Side-chain replacements in a nanobody modelled against a TraE/TraK family protein

The target is a TraE/TraK family type IV conjugative transfer system protein from Enterobacter kobei, possibly a single domain of it: MTQFAASFIYWRLNVTPENIDNNQKMILGFVPSAERDELKKALDIEAERIRKAGISTQFDTKEIRVMDDGSVQYSGVLKSSTTNGVIITPMKDQEKTYRLKLSYENGVINLHSFEELQPVSTTN

The starting binder is a nanobody (VHH) of 114 residues: QVQLVESGGGLVQAGGSLRLSCAASGSISDIALMGWYRQAPGKQRELVAAIPNGGFEIYADSVKGRFTLSRDNAKNTVYLQMNSLKPEDTAVYYCNVRQDRDYWGQGTQVTVSS

Modelled complex:
């Protein structure tokens, strides 16, 4: 069952200007039709940013946690670079946590959400 | 509305090959996911392979390297080439199209004898 969570993480977070459209089609294909429009809007915005800024990313998973509600959290390092077509410029690595909500209704896979979680503030 | 017609199932010896076809009639959207699920007796239905329009194939680990999914958008048809078949592949294979809802074929029986 976690095979498909790993696939969605891969397509969502390992992107280039050349593969972003295809990766997003893979993700959206598994979203139930009633839920698709809102996720598509967010993905379209990201795809435009990726293409215009020449961004490439790679996610290096460090921890996987299955939550009490059945969602799955992936924590790790997002490595990024940008290019102007001549020079590739690495960006600072970022620690990130993402949560996926999947269901397997009668064995049929549904992706319900893919969220970046914000760090918990511990400010005094 | 979408209607799905499956064909190509049957009985085959282990190590053999079959090719399943699923022809979709009706309006297929540009974001439709097309693919195959299977269900063996007493088991839950499971994804075998799928491809969104303009995307690439995803396969269950149990069939990677043996099964190949292809999609002909001009004919609204998906094909599942099944090679090196094993008795564990015995199941009813269902064509699936997801767009405004999930559409299913009637299923085609694949039986792999040892």
């Amino acid at each position: 069952m976690t095979q498909f969570a790993a696939s969605f993480i891969y397509w969502r977070l390992n992107v280039t200007p050349e593969n972003i459209d295809n990766n997003q089609k893979m993700i959206l294909g598994f979203v139930p039709s009633a839920e698709r429009d809102e996720l598509k809007k967010a993905l379209d915005i990201e795809a435009e940013r990726i293409r215009k800024a020449g961004i490439s990313t790679q996610f290096d998973t460090k921890e996987i946690r299955v939550m009490d509600d059945g969602s799955v959290q992936y924590s790790g390092v997002l490595k990024s670079s940008t290019t102007n077509g001549v020079i590739i410029t690495p960006m600072k690595d970022q620690e990130k946590t993402y949560r996926l909500k999947l269901s397997y209704e009668n064995g049929v896979i549904n992706l319900h959400s893919f969220e970046e979680l914000q760090p918990v503030s511990t400010t005094n | 509305q979408v209607q799905l017609v499956e064909s190509g199932g049957g009985l085959v010896q282990a190590g053999g090959s079959l090719r399943l076809s699923c022809a979709a009639s009706g309006s297929i959207s540009d974001i439709a996911l097309m693919g195959w699920y299977r269900q063996a007796p007493g088991k839950q239905r499971e994804l075998v392979a799928a491809i969104p329009n303009g995307g690439f194939e995803i396969y269950a680990d149990s069939v990677k390297g043996r099964f190949t999914l292809s999609r002909d958008n001009a004919k609204n048809t998906v094909y599942l080439q099944m090679n090196s078949l094993k008795p564990e592949d015995t199941a009813v294979y269902y064509c699936n199209v997801r767009q405004d809802r999930d559409y299913w074929g009637q299923g085609t029986q694949v039986t792999v004898s040892s």

Residues are numbered sequentially along each chain, without an antibody numbering scheme. The site on the target combines helical residues (Gln3, Phe4, Ser7, Trp11, Asn22, Asn23, Lys25, Met26, Gly29, Phe30, Ser33 and Arg36) with strand and loop residues between Tyr104 and Asn110. In the starting complex, the binder's CDR1 and CDR2 face the helices, CDR3 reaches both helix and strand, and several framework residues also meet the target. All structures are computed, and every statement about binding rests on a prediction of the interface rather than a measurement.

The first variant changes Pro52 to Ala and Phe56 to Pro in CDR2. Pro52 rests against target Lys25 and Met26, and Phe56 against target Trp11, Asn22 and Met26. When both replacements are applied, binding is predicted to strengthen, and this becomes the best design so far. The new residues keep the same partners. Binder Leu33 gains target Met26, binder Leu47 gains Phe30, and the backbone of binder Gly54 forms a hydrogen bond to Asn22, while binder Arg98 loses its bond to the Phe30 backbone. Smaller side chains may let the loop settle closer, although neither replacement can be credited alone.

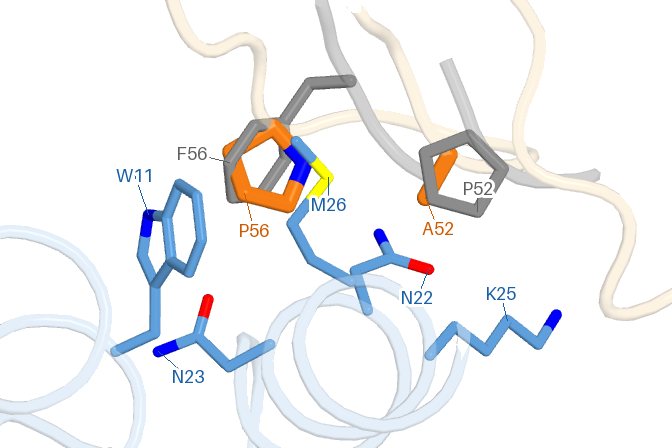
Pro52 to Ala and Phe56 to Pro near target Trp11, Asn22, Lys25 and Met26, with old side chains gray, new ones orange and target residues blue. Throughout, dashed lines are the polar contacts of just the one model drawn; the text counts only contacts that most of the models share.

In CDR1, Ile31, which lies against target Arg36, is changed to Tyr. If the binder is edited this way, it is expected to bind about as strongly as the best design so far, which is retained. Tyr31 keeps the contact and adds a hydrogen bond to Arg36. An exposed bond of this kind may do little more than replace bonds to water.

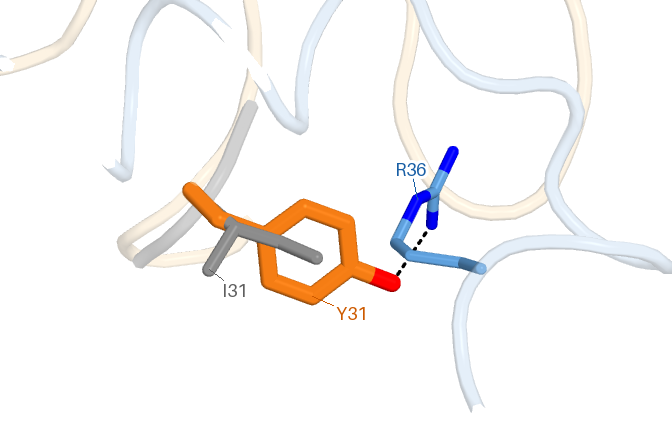
Ile31 to Tyr, with target Arg36.

The next replacement is Ala52 to Tyr, where the alanine methyl meets target Lys25 and Met26. Once it is made, the modelled grip is far looser, and Ala52 stays. The binder can no longer be placed reliably, so no new contacts can be described. A phenol ring probably needs more room than exists between this loop and the helix.

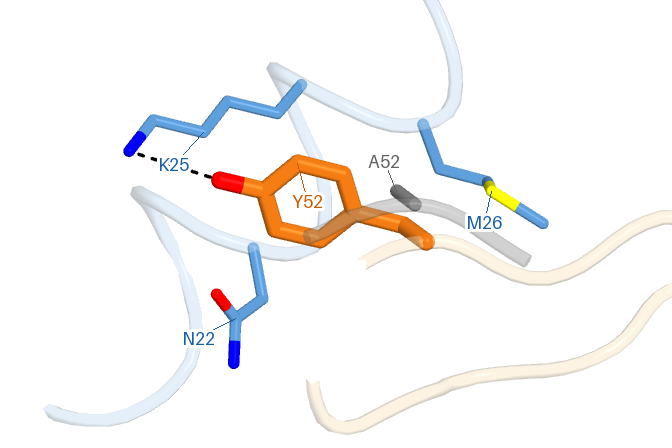
Ala52 to Tyr, with target Asn22, Lys25 and Met26.

Asp102 in CDR3, which only grazes target Val108, is changed to Tyr. With this replacement, predicted binding holds steady, and the change is not kept. Tyr102 lies against Val108 and forms a hydrogen bond to Asn110, while binder Arg98 gains contact with Phe30 and bonds to the backbones of Gly29 and Phe30. The contacts do not explain why this fuller interface brings no benefit.

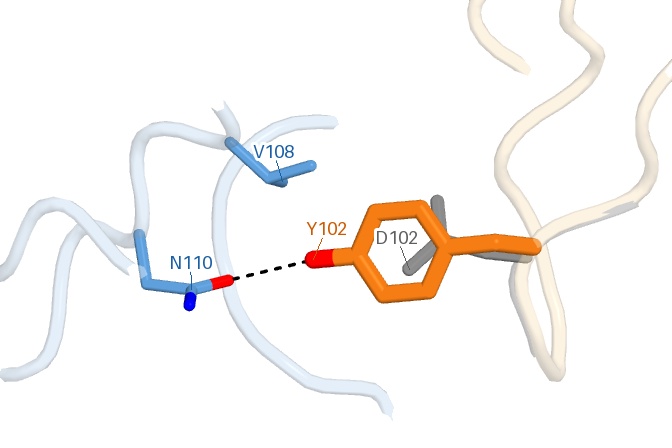
Asp102 to Tyr, with target Val108 and Asn110.

Another variant combines Pro56 to Arg with Asp102 to Gly. Pro56 sits against target Trp11, Asn22 and Met26, and Asp102 is at the fringe of Val108. Assessed against the target, the pair gives a large loss in predicted affinity and is discarded. No dependable binding geometry emerges. A long, charged arginine may be unsuited to the largely nonpolar Trp11 and Met26 surface, and glycine may loosen CDR3, but the two effects cannot be separated.

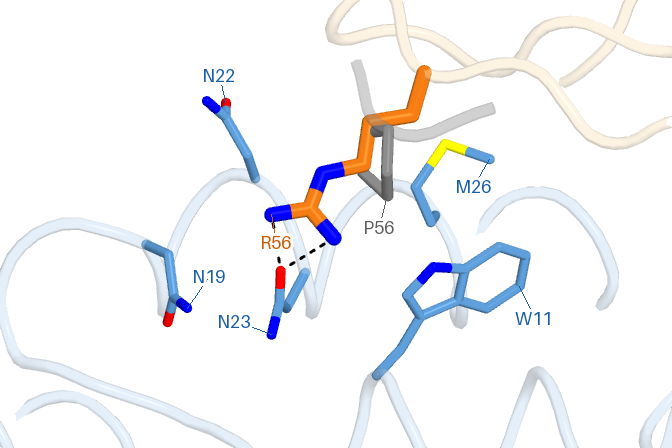
Pro56 to Arg, with target Trp11, Asn22, Asn23 and Met26.

Leu33 to Ala in CDR1 is paired with Gly55 to Asn in CDR2. The leucine covers target Met26, Gly29 and Phe30, whereas the glycine just brushes Asn22. When these replacements are applied, the modelled interaction weakens greatly, and both are dropped. Ala33 reaches only Gly29, Asn55 makes no consistent contact, and binder Ala52 loses Lys25. Small gains by binder Ala50, Arg98 and Asp102 do not compensate. Lost hydrophobic cover is a likely cause, although removing glycine from the CDR2 turn could also contribute.

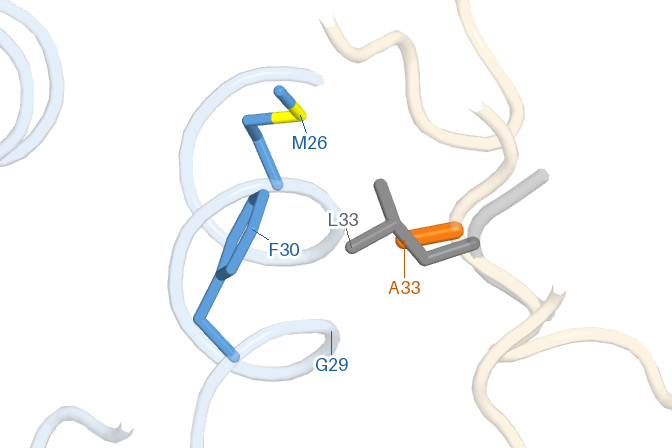
Leu33 to Ala, with target Met26, Gly29 and Phe30.

Asp100 in CDR3, whose backbone forms a hydrogen bond to target Ser33, is changed to Val. So edited, the binder is expected to bind less strongly, and Asp100 is retained. The backbone bond survives, but binder Ile31 loses contact with Arg36. The contacts leave the cause unclear. The aspartate's charge may suit the neighbourhood of target Arg36, or a branched valine may disturb the loop.

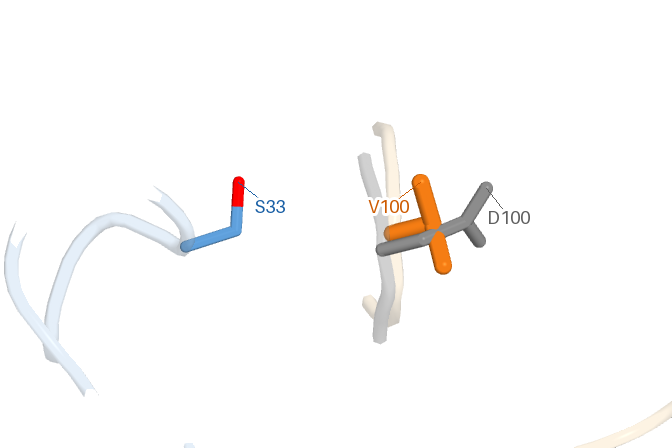
Asp100 to Val, with target Ser33.

In CDR2, Asn53 is changed to Ser. The asparagine makes only glancing contact with target Asn22 and Lys25. Once serine is in place, the binder is predicted to grip more tightly, and this becomes the best design so far. Ser53 forms a hydrogen bond to Lys25. Its short side chain probably positions a hydroxyl where the lysine can reach it without crowding the loop.

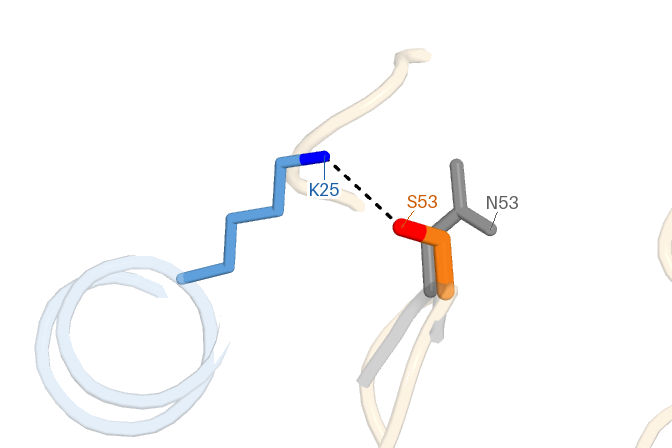
Asn53 to Ser, with target Lys25.

On either side of that serine, Ala52 to Asp is combined with Gly54 to Phe. Ala52 contacts target Lys25 and Met26, and Gly54 lies at the edge of Asn22. With this pair, computed binding drops sharply, and neither replacement is kept. The position of the binder becomes uncertain. Although aspartate could in principle pair with Lys25, burying its charge against Met26 may be costly, and the added ring at position 54 may share the blame.

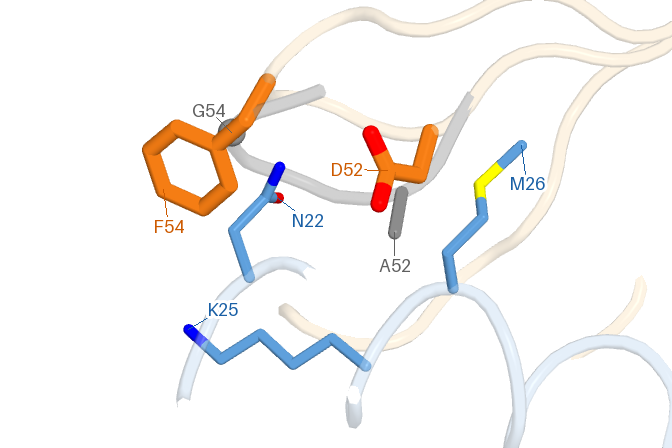
Ala52 to Asp and Gly54 to Phe, with target Asn22, Lys25 and Met26.

The next variant changes Ile51 to Val and Ile58 to Tyr, both in CDR2. Ile51 scarcely meets target Met26, while Ile58 contacts Phe4, Trp11, Met26 and Phe30. The result is a gain in predicted affinity, making this the best design so far. Val51 remains marginal to the interface. Tyr58 lies along Phe4, Ser7 and Trp11, giving up Met26 and Phe30, and binder Leu47 loses target Ile109. A longer side chain may fit better along this helix, but the tyrosine is not tested apart from the valine.

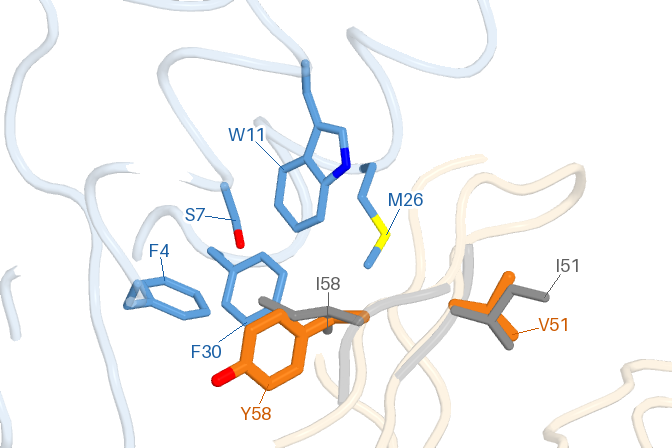
Ile51 to Val and Ile58 to Tyr, with target Phe4, Ser7, Trp11, Met26 and Phe30.

Gly55 to Val is then combined with Pro56 to Phe. At this stage Gly55 skims target Asn22 and Asn23, and Pro56 rests on Trp11, Asn23 and Met26. When both are applied, binding is predicted to weaken greatly, so the pair is set aside. The prediction settles on no trustworthy arrangement of the two proteins. Valine tolerates few of the backbone angles open to glycine, and phenylalanine lacks the constraint of proline, so either could reshape the turn.

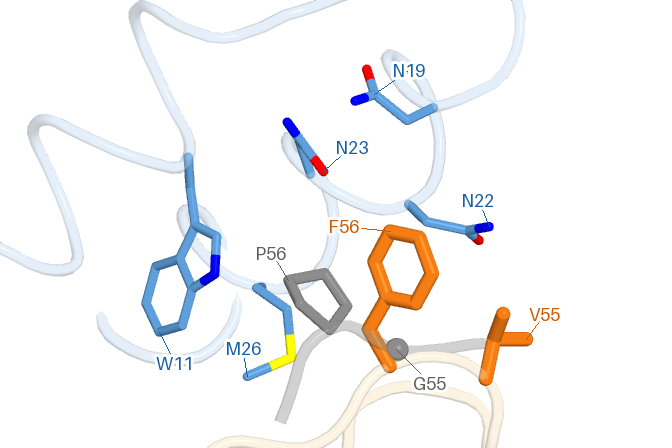
Gly55 to Val and Pro56 to Phe, with target Trp11, Asn22, Asn23 and Met26.

Pro56 to Phe is also made alone, restoring the starting residue at the position facing target Trp11, Asn23 and Met26. With only this edit, the binder is expected to bind far less strongly, and Pro56 stays. Phe56 touches Asn22 and Asn23 but reaches neither Trp11 nor Met26. This isolates the value of proline in the present background, probably as a compact, rigid fit to the nonpolar patch. It also shows that Val55 is not needed to account for a large loss in the preceding variant.

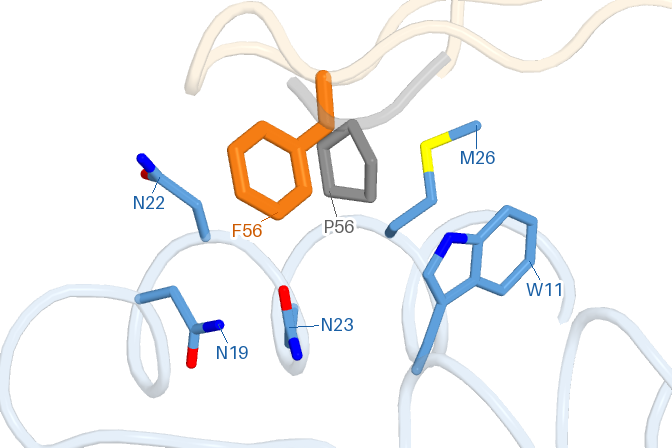
Pro56 to Phe, with target Trp11, Asn22, Asn23 and Met26.

In CDR1, Leu33, which spans target Met26, Gly29 and Phe30, is changed to Phe. Once this replacement is made, the modelled grip is looser than in the best design so far, and leucine is kept. Phe33 has the same partners, but contacts shift around it. Binder Arg98 trades its hydrogen bond to the Ile109 backbone for one to the Phe30 backbone, Ile31 loses target Arg36, and Leu47 regains Ile109. Together with the alanine variant, this suggests a space best filled by a medium-sized aliphatic side chain.

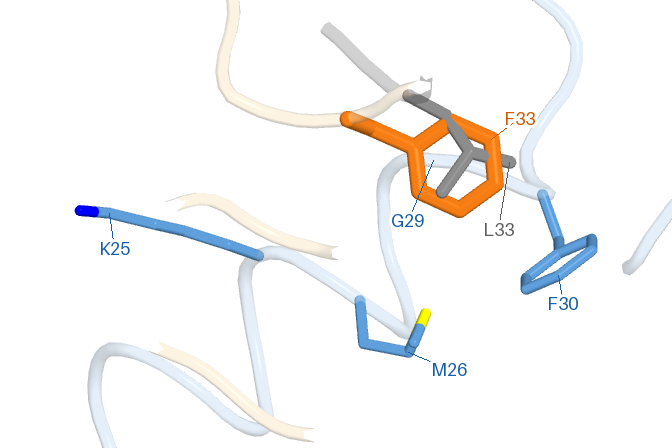
Leu33 to Phe, with target Met26, Gly29 and Phe30.

Tyr58, lying along target Phe4, Ser7 and Trp11, is changed to Lys. Predicted binding stays level, and the tyrosine remains. Lys58 contacts the same residues and forms a hydrogen bond to Ser7. Its methylene chain can apparently stand in for the ring, which suggests that reach and a polar tip matter more here than aromaticity.

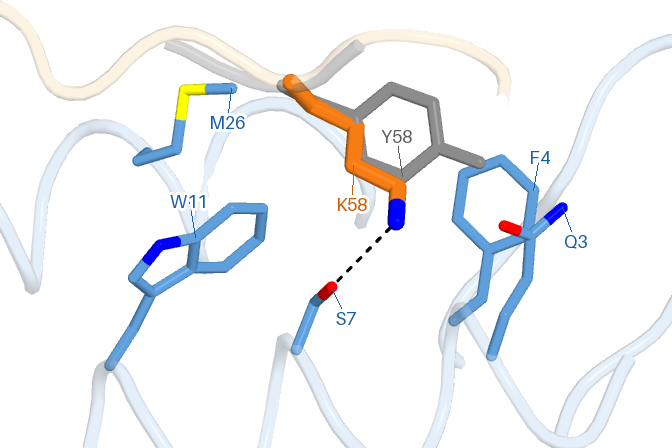
Tyr58 to Lys, with target Phe4, Ser7 and Trp11.

Ile31 to Gln alters the CDR1 residue that leans on target Arg36. This variant shows essentially no change in predicted affinity and is not carried forward. Gln31 leaves Arg36 and has only a faint contact with Lys25. Since isoleucine, tyrosine and glutamine fare alike, the contact between this position and Arg36 probably contributes little.

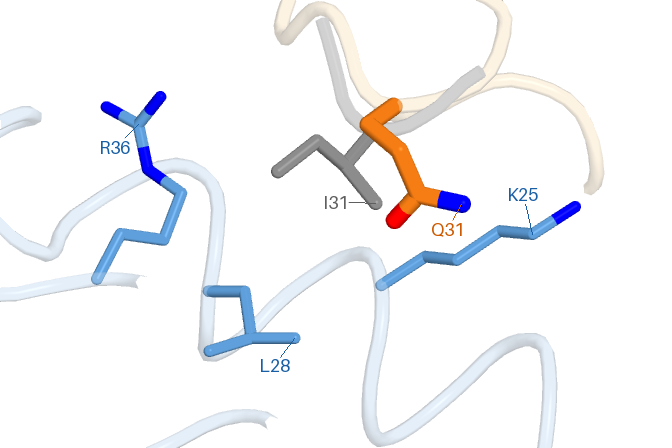
Ile31 to Gln, with target Lys25 and Arg36.

Asp30 to Glu in CDR1 is paired with Gly54 to Leu in CDR2. In the best design so far, Asp30 forms a salt bridge with target Lys25, and the Gly54 backbone bonds to Asn22. When both replacements are applied, binding is predicted to persist about unchanged, and neither is adopted. Glu30 and Leu54 retain only marginal contact with those partners. Unless the changes offset each other, neither polar interaction seems essential, and position 54 can accept some bulk.

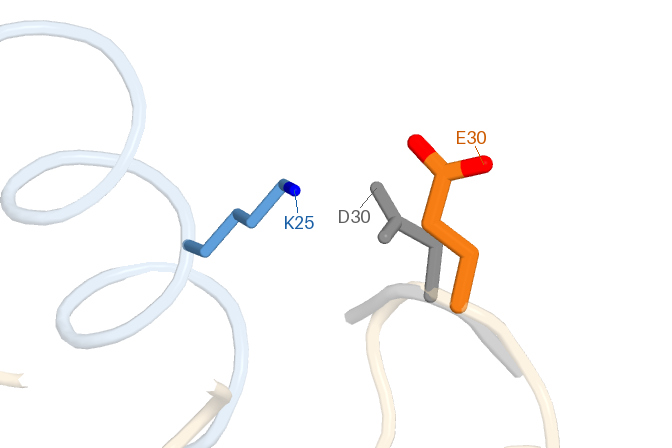
Asp30 to Glu, with target Lys25.

Ala52 to Pro is combined with Pro56 to Arg. The alanine contacts target Lys25 and Met26, and the proline contacts Trp11, Asn23 and Met26. If edited in this way, the binder is expected to bind far less strongly, and the pair is rejected. Pro52 keeps the alanine's partners, but Arg56 makes only a hydrogen bond to Asn23, and binder Leu33 loses Met26. Uncovering Trp11 and Met26 is a plausible cause, consistent with the other replacements of Pro56, although Pro52 may contribute.

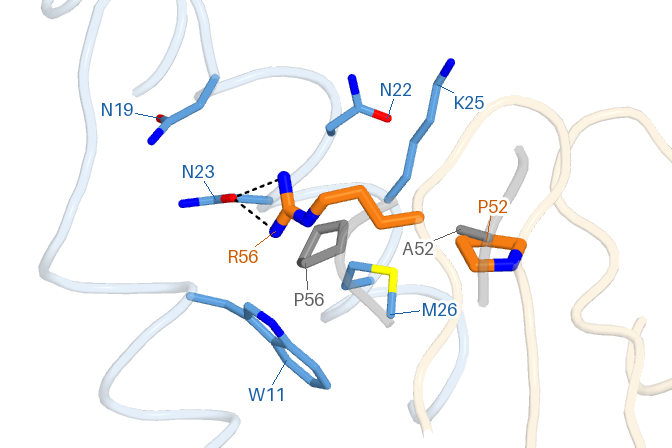
Ala52 to Pro and Pro56 to Arg, with target Trp11, Asn23, Lys25 and Met26.

The best design overall carries Ile51 to Val, Pro52 to Ala, Asn53 to Ser, Phe56 to Pro and Ile58 to Tyr, all in CDR2. Its interface is modelled with confidence, and it is predicted to bind far better than the starting nanobody.

Its sequence is: QVQLVESGGGLVQAGGSLRLSCAASGSISDIALMGWYRQAPGKQRELVAAVASGGPEYYADSVKGRFTLSRDNAKNTVYLQMNSLKPEDTAVYYCNVRQDRDYWGQGTQVTVSS

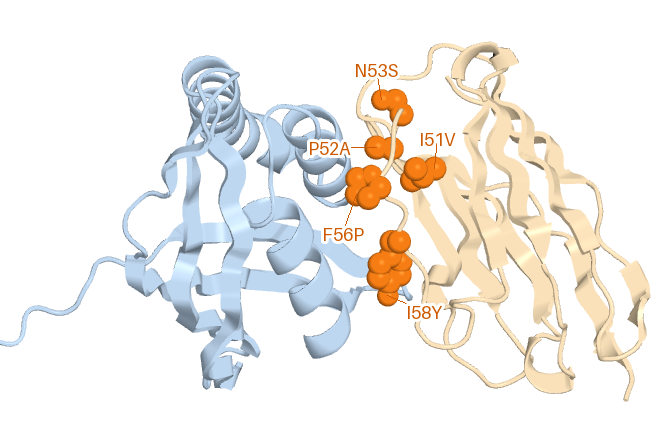
The final complex, with the target pale blue, the binder pale orange and the side chains that differ from the start as orange spheres.

The predictions favor a close, compact fit over target Trp11, Met26, Gly29 and Phe30. On the binder, this means a medium-sized aliphatic residue such as leucine at 33, a small residue such as alanine at 52 and proline at 56. Serine at 53 supplies a hydrogen bond to target Lys25, and position 58 accepts a long side chain with a polar tip, tyrosine or lysine, along Phe4, Ser7 and Trp11. Aspartate is preferred to valine at 100. Binder Arg98, bonded to target Ile109 and Asn110, and the framework contacts with Gln3, Phe30, Tyr104 and Val108 complete the interface but are not varied.

The predictions disfavor aromatic side chains at binder positions 33, 52 and 56. Alanine at 33, aspartate at 52, arginine at 56 and the loss of Gly55 also warrant caution, although each appears only alongside another replacement. Positions 30, 31, 54 and 102 tolerate some change, and extra contacts at 31 and 102 bring no predicted gain.